# Tuning a minibinder against a glycosyltransferase 2-like protein

The starting design is a 63-residue minibinder with a β-sheet and a helix, set against a glycosyltransferase 2-like domain-containing protein from Methanocorpusculaceae.

Target sequence: MREPDYVDECYADKDLSLLKKLTLVIPTYNRNYYLSRCLWYHAHFPFGEIIVADSSPEEKKVVNQETVAKVREMFGANVRYLAYEPETAKYGGDIYKKWRGALLLVKTQYSLFCTDREFEMPVAL

Starting binder: EERIMILKVGNYTFEVIYVGNKFAAELISSKDGERAHAVFRQGSDEENFYVVKTLDELLEVLQ

Computed backbone of the complex, before any changes:
């Protein structure tokens, strides 16, 4: 059980339970800081599932997995972490492999992709 | 088989990836730098994505 926070107060007049119909997909590469901010922000909301699709270098995946674990603990957030081969600058390799993999695992009726470059959603308005 | 294409909706340009009857979209440009997101609704043969800019718009789509 999490502490009351300002999300509960700021959005009390909205039916946030509708977000249970939506999976938020966050493909990420080599951006521990941005992913952390993105997850901590969105974990306040009752999304049906959050899928992190991570193609970071292995050492940064460790940090990201720790972030996911903390977010699960703090908010009880339903976060799924998917590891993909680290991206390299030489290709052109299938940079969309993580997008495709995550998209095929969406169980909810709706999905929305939120990249770590665009780590803000209008949900916080 | 995946396909990658550019989709313009109003003032927004998205990069879109299709996998079967599912797709994902990322905003790559917009007039005046406005931000928007594409919400995909799976399981329909009809047009099934929506552009939303605010939480209210997102909630309207999910109703």
């Amino acid at each position: 059980m999490r502490e009351p926070d300002y999300v509960d107060e700021c959005y009390a007049d909205k039916d946030l339970s509708l977000l249970k119909k939506l999976t938020l997909v966050i493909p990420t590469y080599n951006r521990n800081y941005y992913l952390s901010r993105c997850l901590w922000y969105h974990a306040h909301f009752p999304f049906g599932e959050i899928i992190v699709a991570d193609s970071s270098p292995e050492e940064k995946k460790v940090v990201n997995q720790e972030t996911v674990a903390k977010v699960r603990e703090m908010f009880g957030a339903n976060v799924r972490y998917l590891a993909y081969e680290p991206e390299t600058a030489k290709y052109g390799g299938d940079i969309y492999k993580k997008w495709r993999g995550a998209l095929l695992l969406v169980k909810t009726q709706y999905s929305l992709f939120c990249t770590d470059r665009e780590f803000e959603m209008p949900v916080a308005l | 088989e995946e396909r990658i294409m550019i989709l313009k909706v109003g003032n927004y340009t998205f990069e879109v990836i299709y996998v079967g009857n599912k797709f994902a979209a990322e905003l790559i440009s917009s007039k005046d730098g406005e931000r928007a997101h594409a919400v995909f609704r799976q399981g329909s043969d009809e047009e099934n994505f929506y552009v939303v800019k605010t939480l209210d718009e997102l909630l309207e789509v999910l109703q």

The binder's first three strands cover the target's helical residues Y96, W99, R100 and L103. Its fourth strand runs alongside target Y110 to L112, with a backbone hydrogen bond from binder F40 to target S111. Its helix rests L55, L58, L59 and L62 on the target's Y11 to L22 stretch.

All structures and outcomes here are computed predictions, not laboratory measurements. Each round makes substitutions in the template, meaning the best binder so far.

## Round 1: E26->Q

When E26->Q is modeled, the complex is stabilized, and this variant becomes the template. On the binder's third strand, glutamate lies against target W99 and T115 and forms a salt bridge with R117. Glutamine keeps the first two contacts and gives up the bridge. A neutral amide may sit more comfortably between the indole and the target's acidic D116.

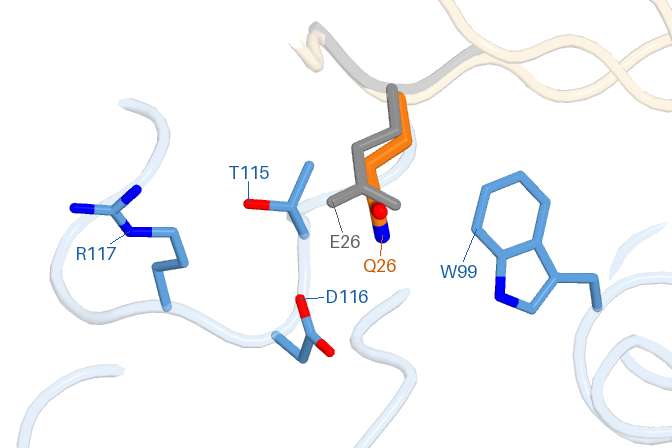
E26->Q near target W99, T115, D116 and R117, with the old side chain gray, the new one orange and target residues blue. These views use one predicted model apiece and draw its polar contacts as dashes; the text follows the consensus of the predictions, so the two can differ.

## Round 2: F23->A

The binder with F23->A should bind about as avidly as the template, which stays in place. This third-strand phenylalanine only grazes target L103, and alanine grazes L103 and S111. Binder K22 gains a hydrogen bond to the target's L104 backbone. The ring apparently contributes little to the interface.

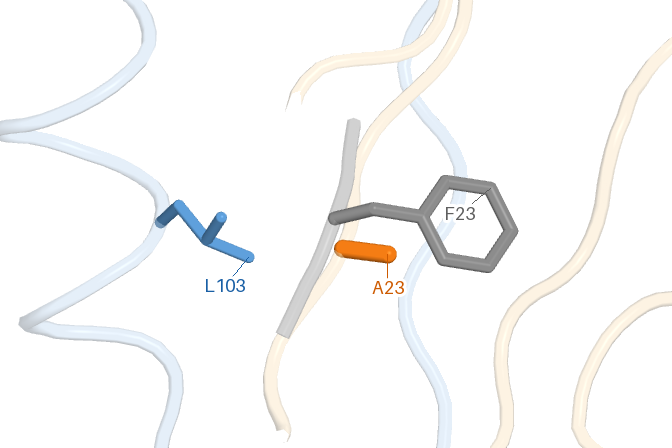
F23->A beside target L103.

## Round 3: R35->Y + L59->Y

If the binder takes on R35->Y + L59->Y, its engagement will likely be impaired, so the template stands. Loop position 35 trades a salt bridge with target E118 for a hydrogen bond and packing. In the helix, Y59 adds target Y11 and D15 to leucine's contacts with K14, L18 and L19. However, binder L58 and L62 both lose target L19, and L62 also loses L22. The ring may displace its neighbors, though either substitution could be responsible.

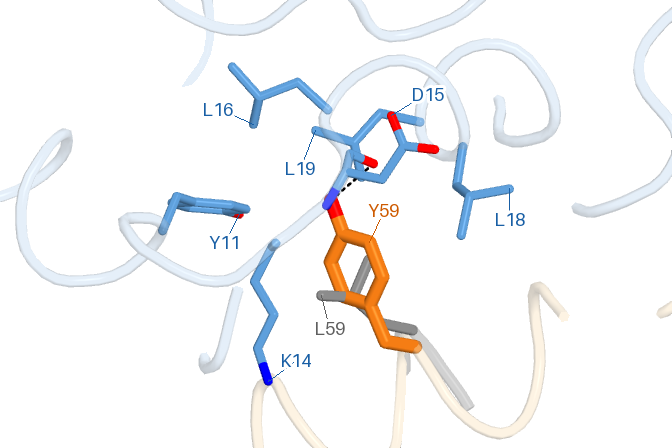
L59->Y among target Y11, K14, D15, L16, L18 and L19.

## Round 4: Q26->I + H37->Y

Relative to the template, Q26->I + H37->Y makes the predicted interaction far weaker, and the pair is dropped. In the template, Q26 meets target W99 and T115, while fourth-strand H37 meets target L112 and M121. The variant cannot be placed reliably on the target, so there are no new contacts to interpret and no way to divide the blame.

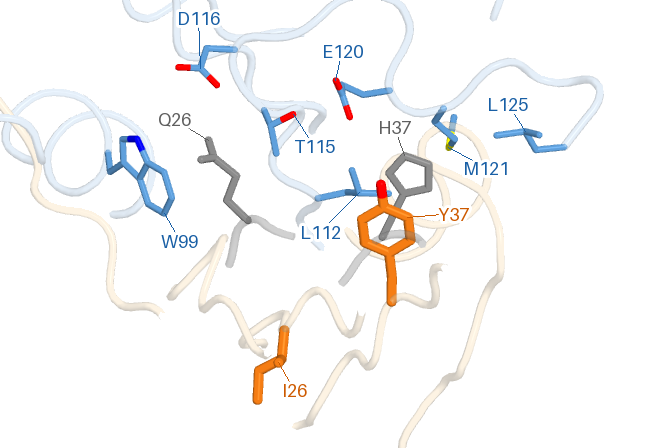
Q26->I + H37->Y laid onto the earlier design's pose, near target W99, L112, T115 and M121.

## Round 5: L58->Y

Variant L58->Y has much lower predicted affinity than the template and is discarded. The helix leucine nestles against target L19 and L22, whereas tyrosine reaches to L112 and M121 instead. Binder V39 loses target L112, and binder L59 loses target L19. The ring seems too large for the leucine's niche and intrudes on the sheet's territory.

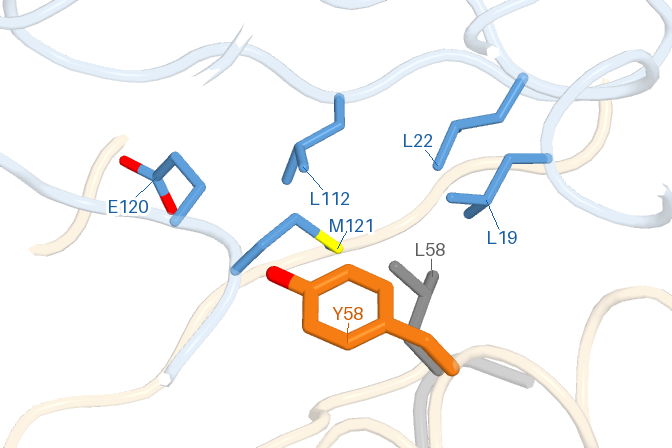
L58->Y with target L19, L22, L112, E120 and M121.

## Round 6: R41->P + Q42->R

Once R41->P + Q42->R is introduced, the design is expected to bind more weakly, so neither is kept. Proline preserves the fourth strand's contact with target Y110. In the following loop, arginine keeps the backbone pairing with target Q109 but swaps glutamine's hydrogen bonds to the V106 and T108 backbone for one to K107. That exchange could be costly, as could proline's constraint on the strand.

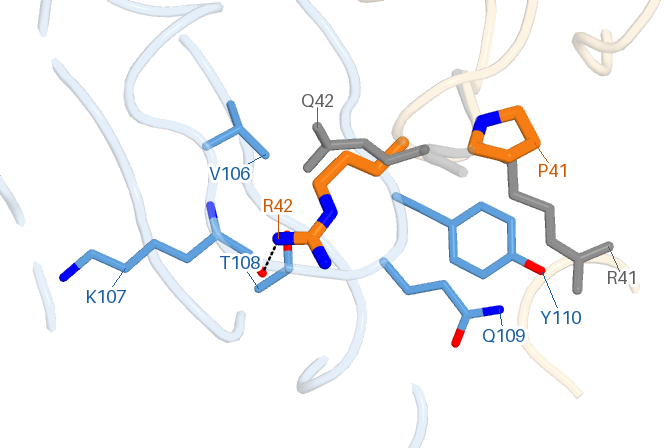
R41->P + Q42->R along target V106 to Y110.

## Round 7: Y50->I

Modeling Y50->I leaves the complex essentially as stable as before, and the template is unchanged. The tyrosine, on the binder's fifth strand, just brushes target Y110, while isoleucine makes no consistent contact. Binder L55 also loses target K14. Neither contact appears to count for much here.

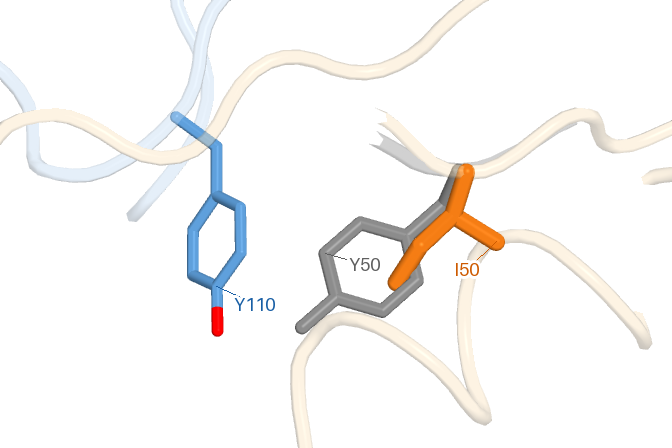
Y50->I near target Y110.

## Round 8: Q42->S + K53->F

With Q42->S + K53->F, the binder should hold the target less avidly than the template, which is retained. Serine keeps the backbone pairing with target Q109 but loses glutamine's packing there and its hydrogen bonds to V106 and T108. Loop position 53 stays marginal, skimming target A124 instead of L125. The short serine is the likelier cause, although it is not tested alone.

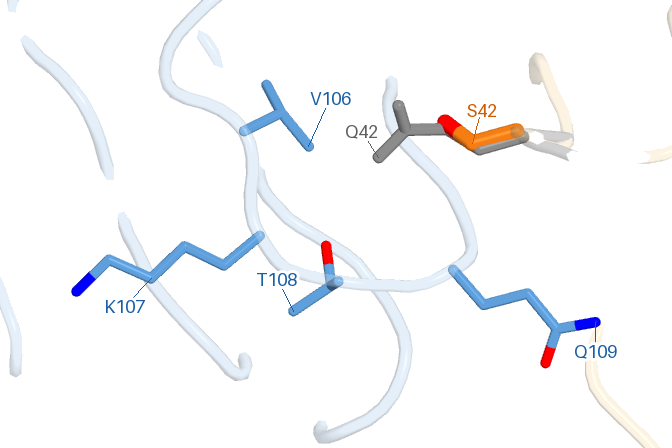
Q42->S beside target V106, K107, T108 and Q109.

## Round 9: I4->S + L59->D

Should the binder take on I4->S + L59->D, engagement will likely be severely impaired, and the pair is set aside. First-strand serine still reaches target Y96, as isoleucine does. Aspartate gives up leucine's packing against target K14, L18 and L19, making only glancing contact with D15 and L18. The salt bridge from binder D56 to target K14 also disappears. A carboxylate plausibly suits this greasy patch poorly, though the serine may add to the loss.

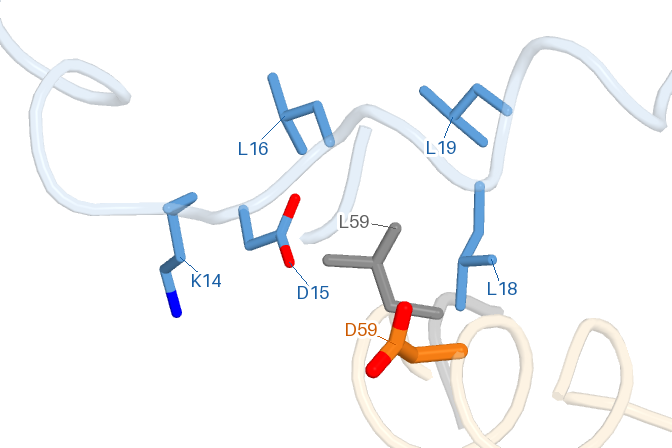
L59->D facing target K14, D15, L16, L18 and L19.

## Round 10: Q42->H + Q63->K

Compared with the template, Q42->H + Q63->K strengthens the predicted interaction, and both carry forward in the new template. Histidine keeps the backbone pairing with target Q109. In place of glutamine's bonds to the V106 and T108 backbone, it lies against V106, Q109, Y110 and S111 and hydrogen bonds to S111. Terminal position 63 only brushes target L18 and K21, before and after. The contacts point to the flat, polar imidazole, but a contribution from lysine cannot be excluded.

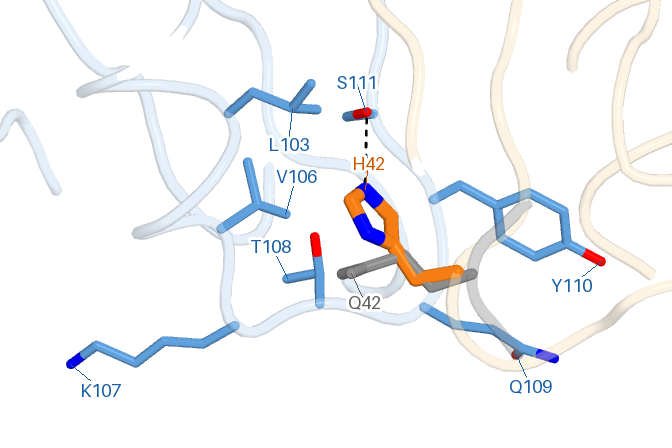
Q42->H with target L103 and V106 to S111.

## Round 11: Y50->N

Predicted affinity for variant Y50->N is lower than the template's, so tyrosine stays. Asparagine loses the faint touch on target Y110, but so does isoleucine, at no evident cost on the earlier template. The contacts therefore do not explain this result. Asparagine may simply support the binder's strand less well than either larger residue.

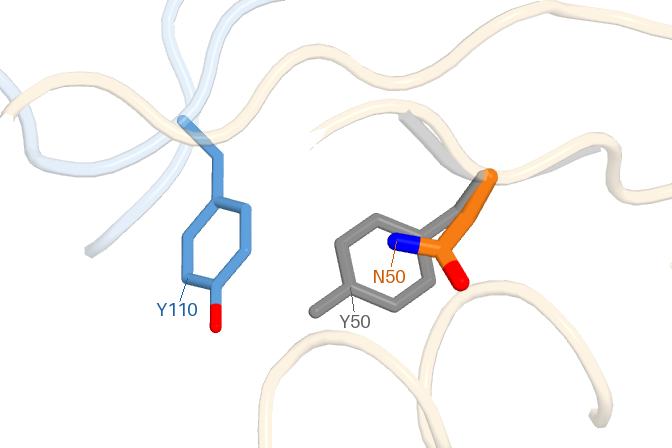
Y50->N near target Y110.

## Round 12: A24->G

With A24->G introduced, the design becomes a weaker binder in the model and is not adopted. The third-strand methyl group fits against target W99, L103 and F113, which glycine hardly reaches. Binder H42 also loses its packing with target V106 and Q109. Removing the methyl probably leaves a hydrophobic gap and loosens the strand.

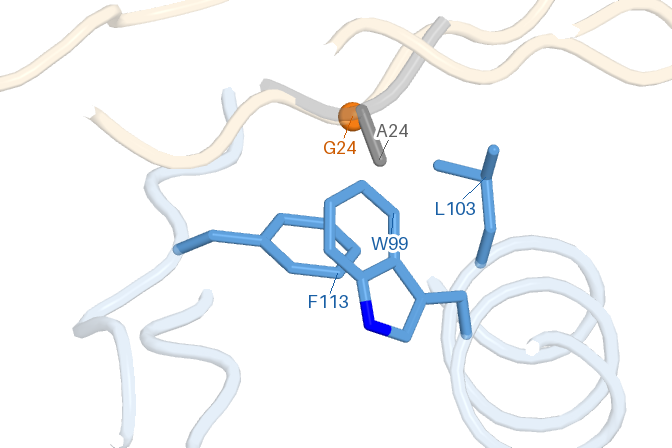
A24->G against target W99, L103 and F113.

## Round 13: H37->F + A38->L

When H37->F + A38->L is modeled, the complex is destabilized, and the template holds. Phenylalanine keeps histidine's contact with target L112 but exchanges L125 for A124. Next along the fourth strand, leucine skims target S111, L112 and F113 just as alanine does. The added hydrophobic bulk buys no clear packing, and these small shifts leave the decline unexplained.

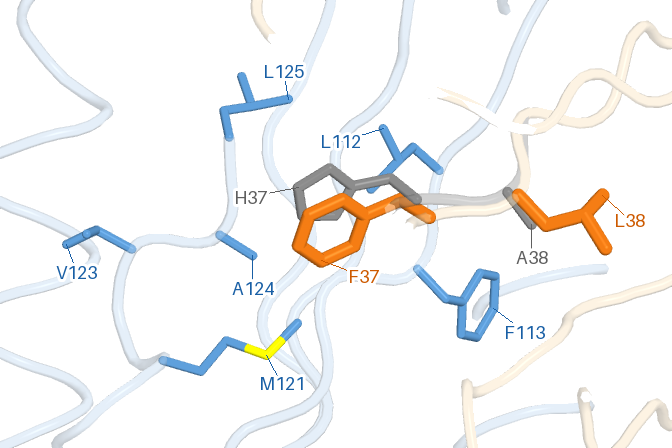
H37->F + A38->L near target L112, F113, M121, A124 and L125.

## Round 14: L58->Y

The binder with L58->Y, now on the template containing H42 and K63, should bind far less avidly and is again discarded. Leucine touches target L19, L22 and L125. Tyrosine keeps only L22 of these and moves onto L112, which binder V39 again loses. The same displacement in two backgrounds supports a size limit at this position.

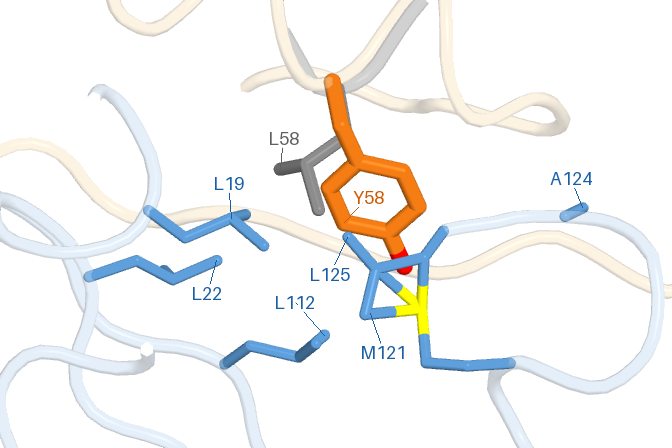
L58->Y among target L19, L22, L112, M121, A124 and L125.

## Round 15: F40->M + L59->F

If the binder adopts F40->M + L59->F, engagement will likely suffer, so the template remains. Methionine keeps the fourth strand's backbone bond to target S111 and adds contact with F113. Phenylalanine at 59 spreads onto target Y11, D15 and L16. Meanwhile, binder E2 loses its salt bridge to target R100, and binder A24 loses target W99. Local gains may come at the price of how the sheet sits, with either substitution a possible cause.

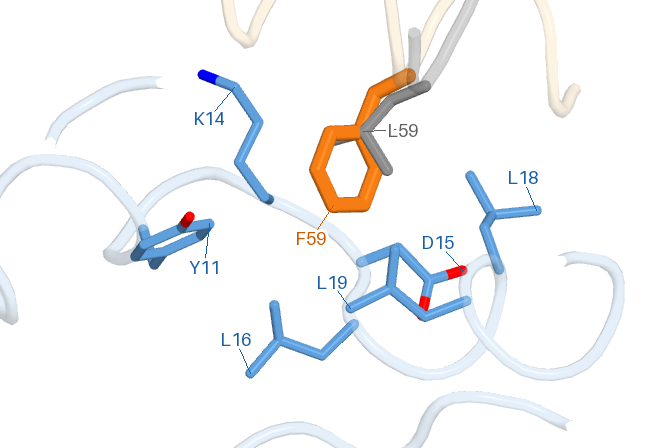
L59->F among target Y11, K14, D15, L16, L18 and L19.

## Round 16: H37->W + H42->L

Relative to the template, H37->W + H42->L weakens the predicted interaction and is not kept. Tryptophan adds target M121 and A124 to histidine's L112 and L125. Leucine at 42 retains only the backbone pairing with target Q109, losing the imidazole's packing and its hydrogen bond to S111. Binder Q26 also loses a hydrogen bond to the target's C114 backbone. These losses plausibly outweigh the larger ring's reach.

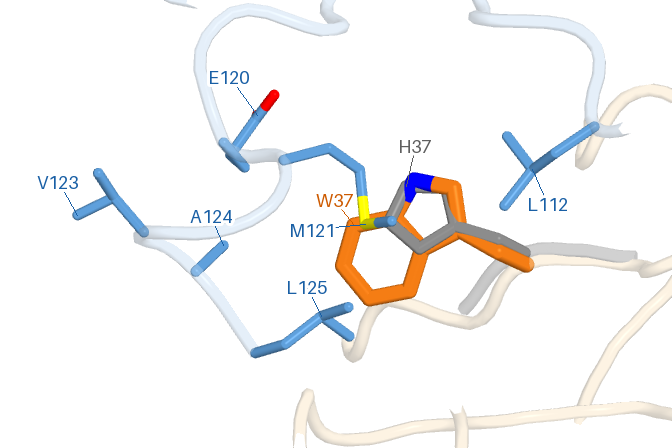
H37->W near target L112, M121, A124 and L125.

## The resulting design

The best design overall is the round 10 template, carrying E26->Q + Q42->H + Q63->K. It is predicted to bind better than the starting design, with a confidently modeled interface.

Final binder: EERIMILKVGNYTFEVIYVGNKFAAQLISSKDGERAHAVFRHGSDEENFYVVKTLDELLEVLK

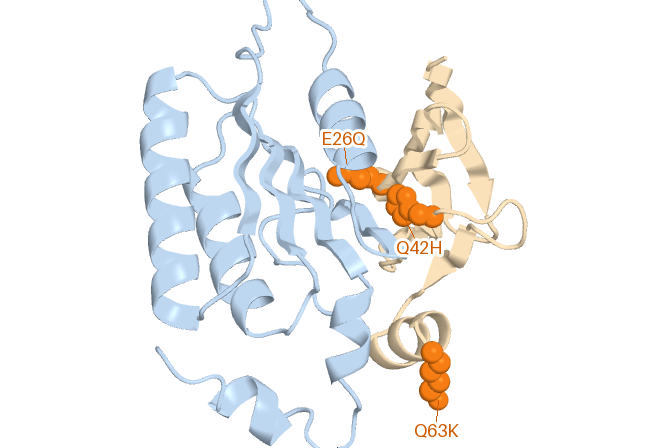
The final complex, with the target pale blue, the binder pale orange and side chains that differ from the start as orange spheres.

## What this target wants from a binder

The predictions favor a close-fitting hydrophobic sheet face, with binder I4, I17, V19 and A24 covering target Y96, W99, L103 and F113. Position 24 does better with a methyl than with glycine, and position 26 with neutral glutamine than with glutamate.

Along the target's Q109 to L112 segment, the models favor backbone pairing through binder positions 40 and 42, with V39 against target Y110 and L112. Histidine fares best at 42, where it both packs and hydrogen bonds, and at 37, although every substitution at those positions comes with a second one.

On the binder's helix, the predictions favor keeping leucines at 58, 59 and 62 against the target's L18, L19 and L22 patch. The clearest things to avoid are tyrosine at 58, glycine at 24 and asparagine at 50. Aromatics or aspartate at 59 and larger rings at 37 also look unfavorable, on evidence from paired substitutions. At this interface, a side chain that reaches more of the target often does so while its neighbors lose contact.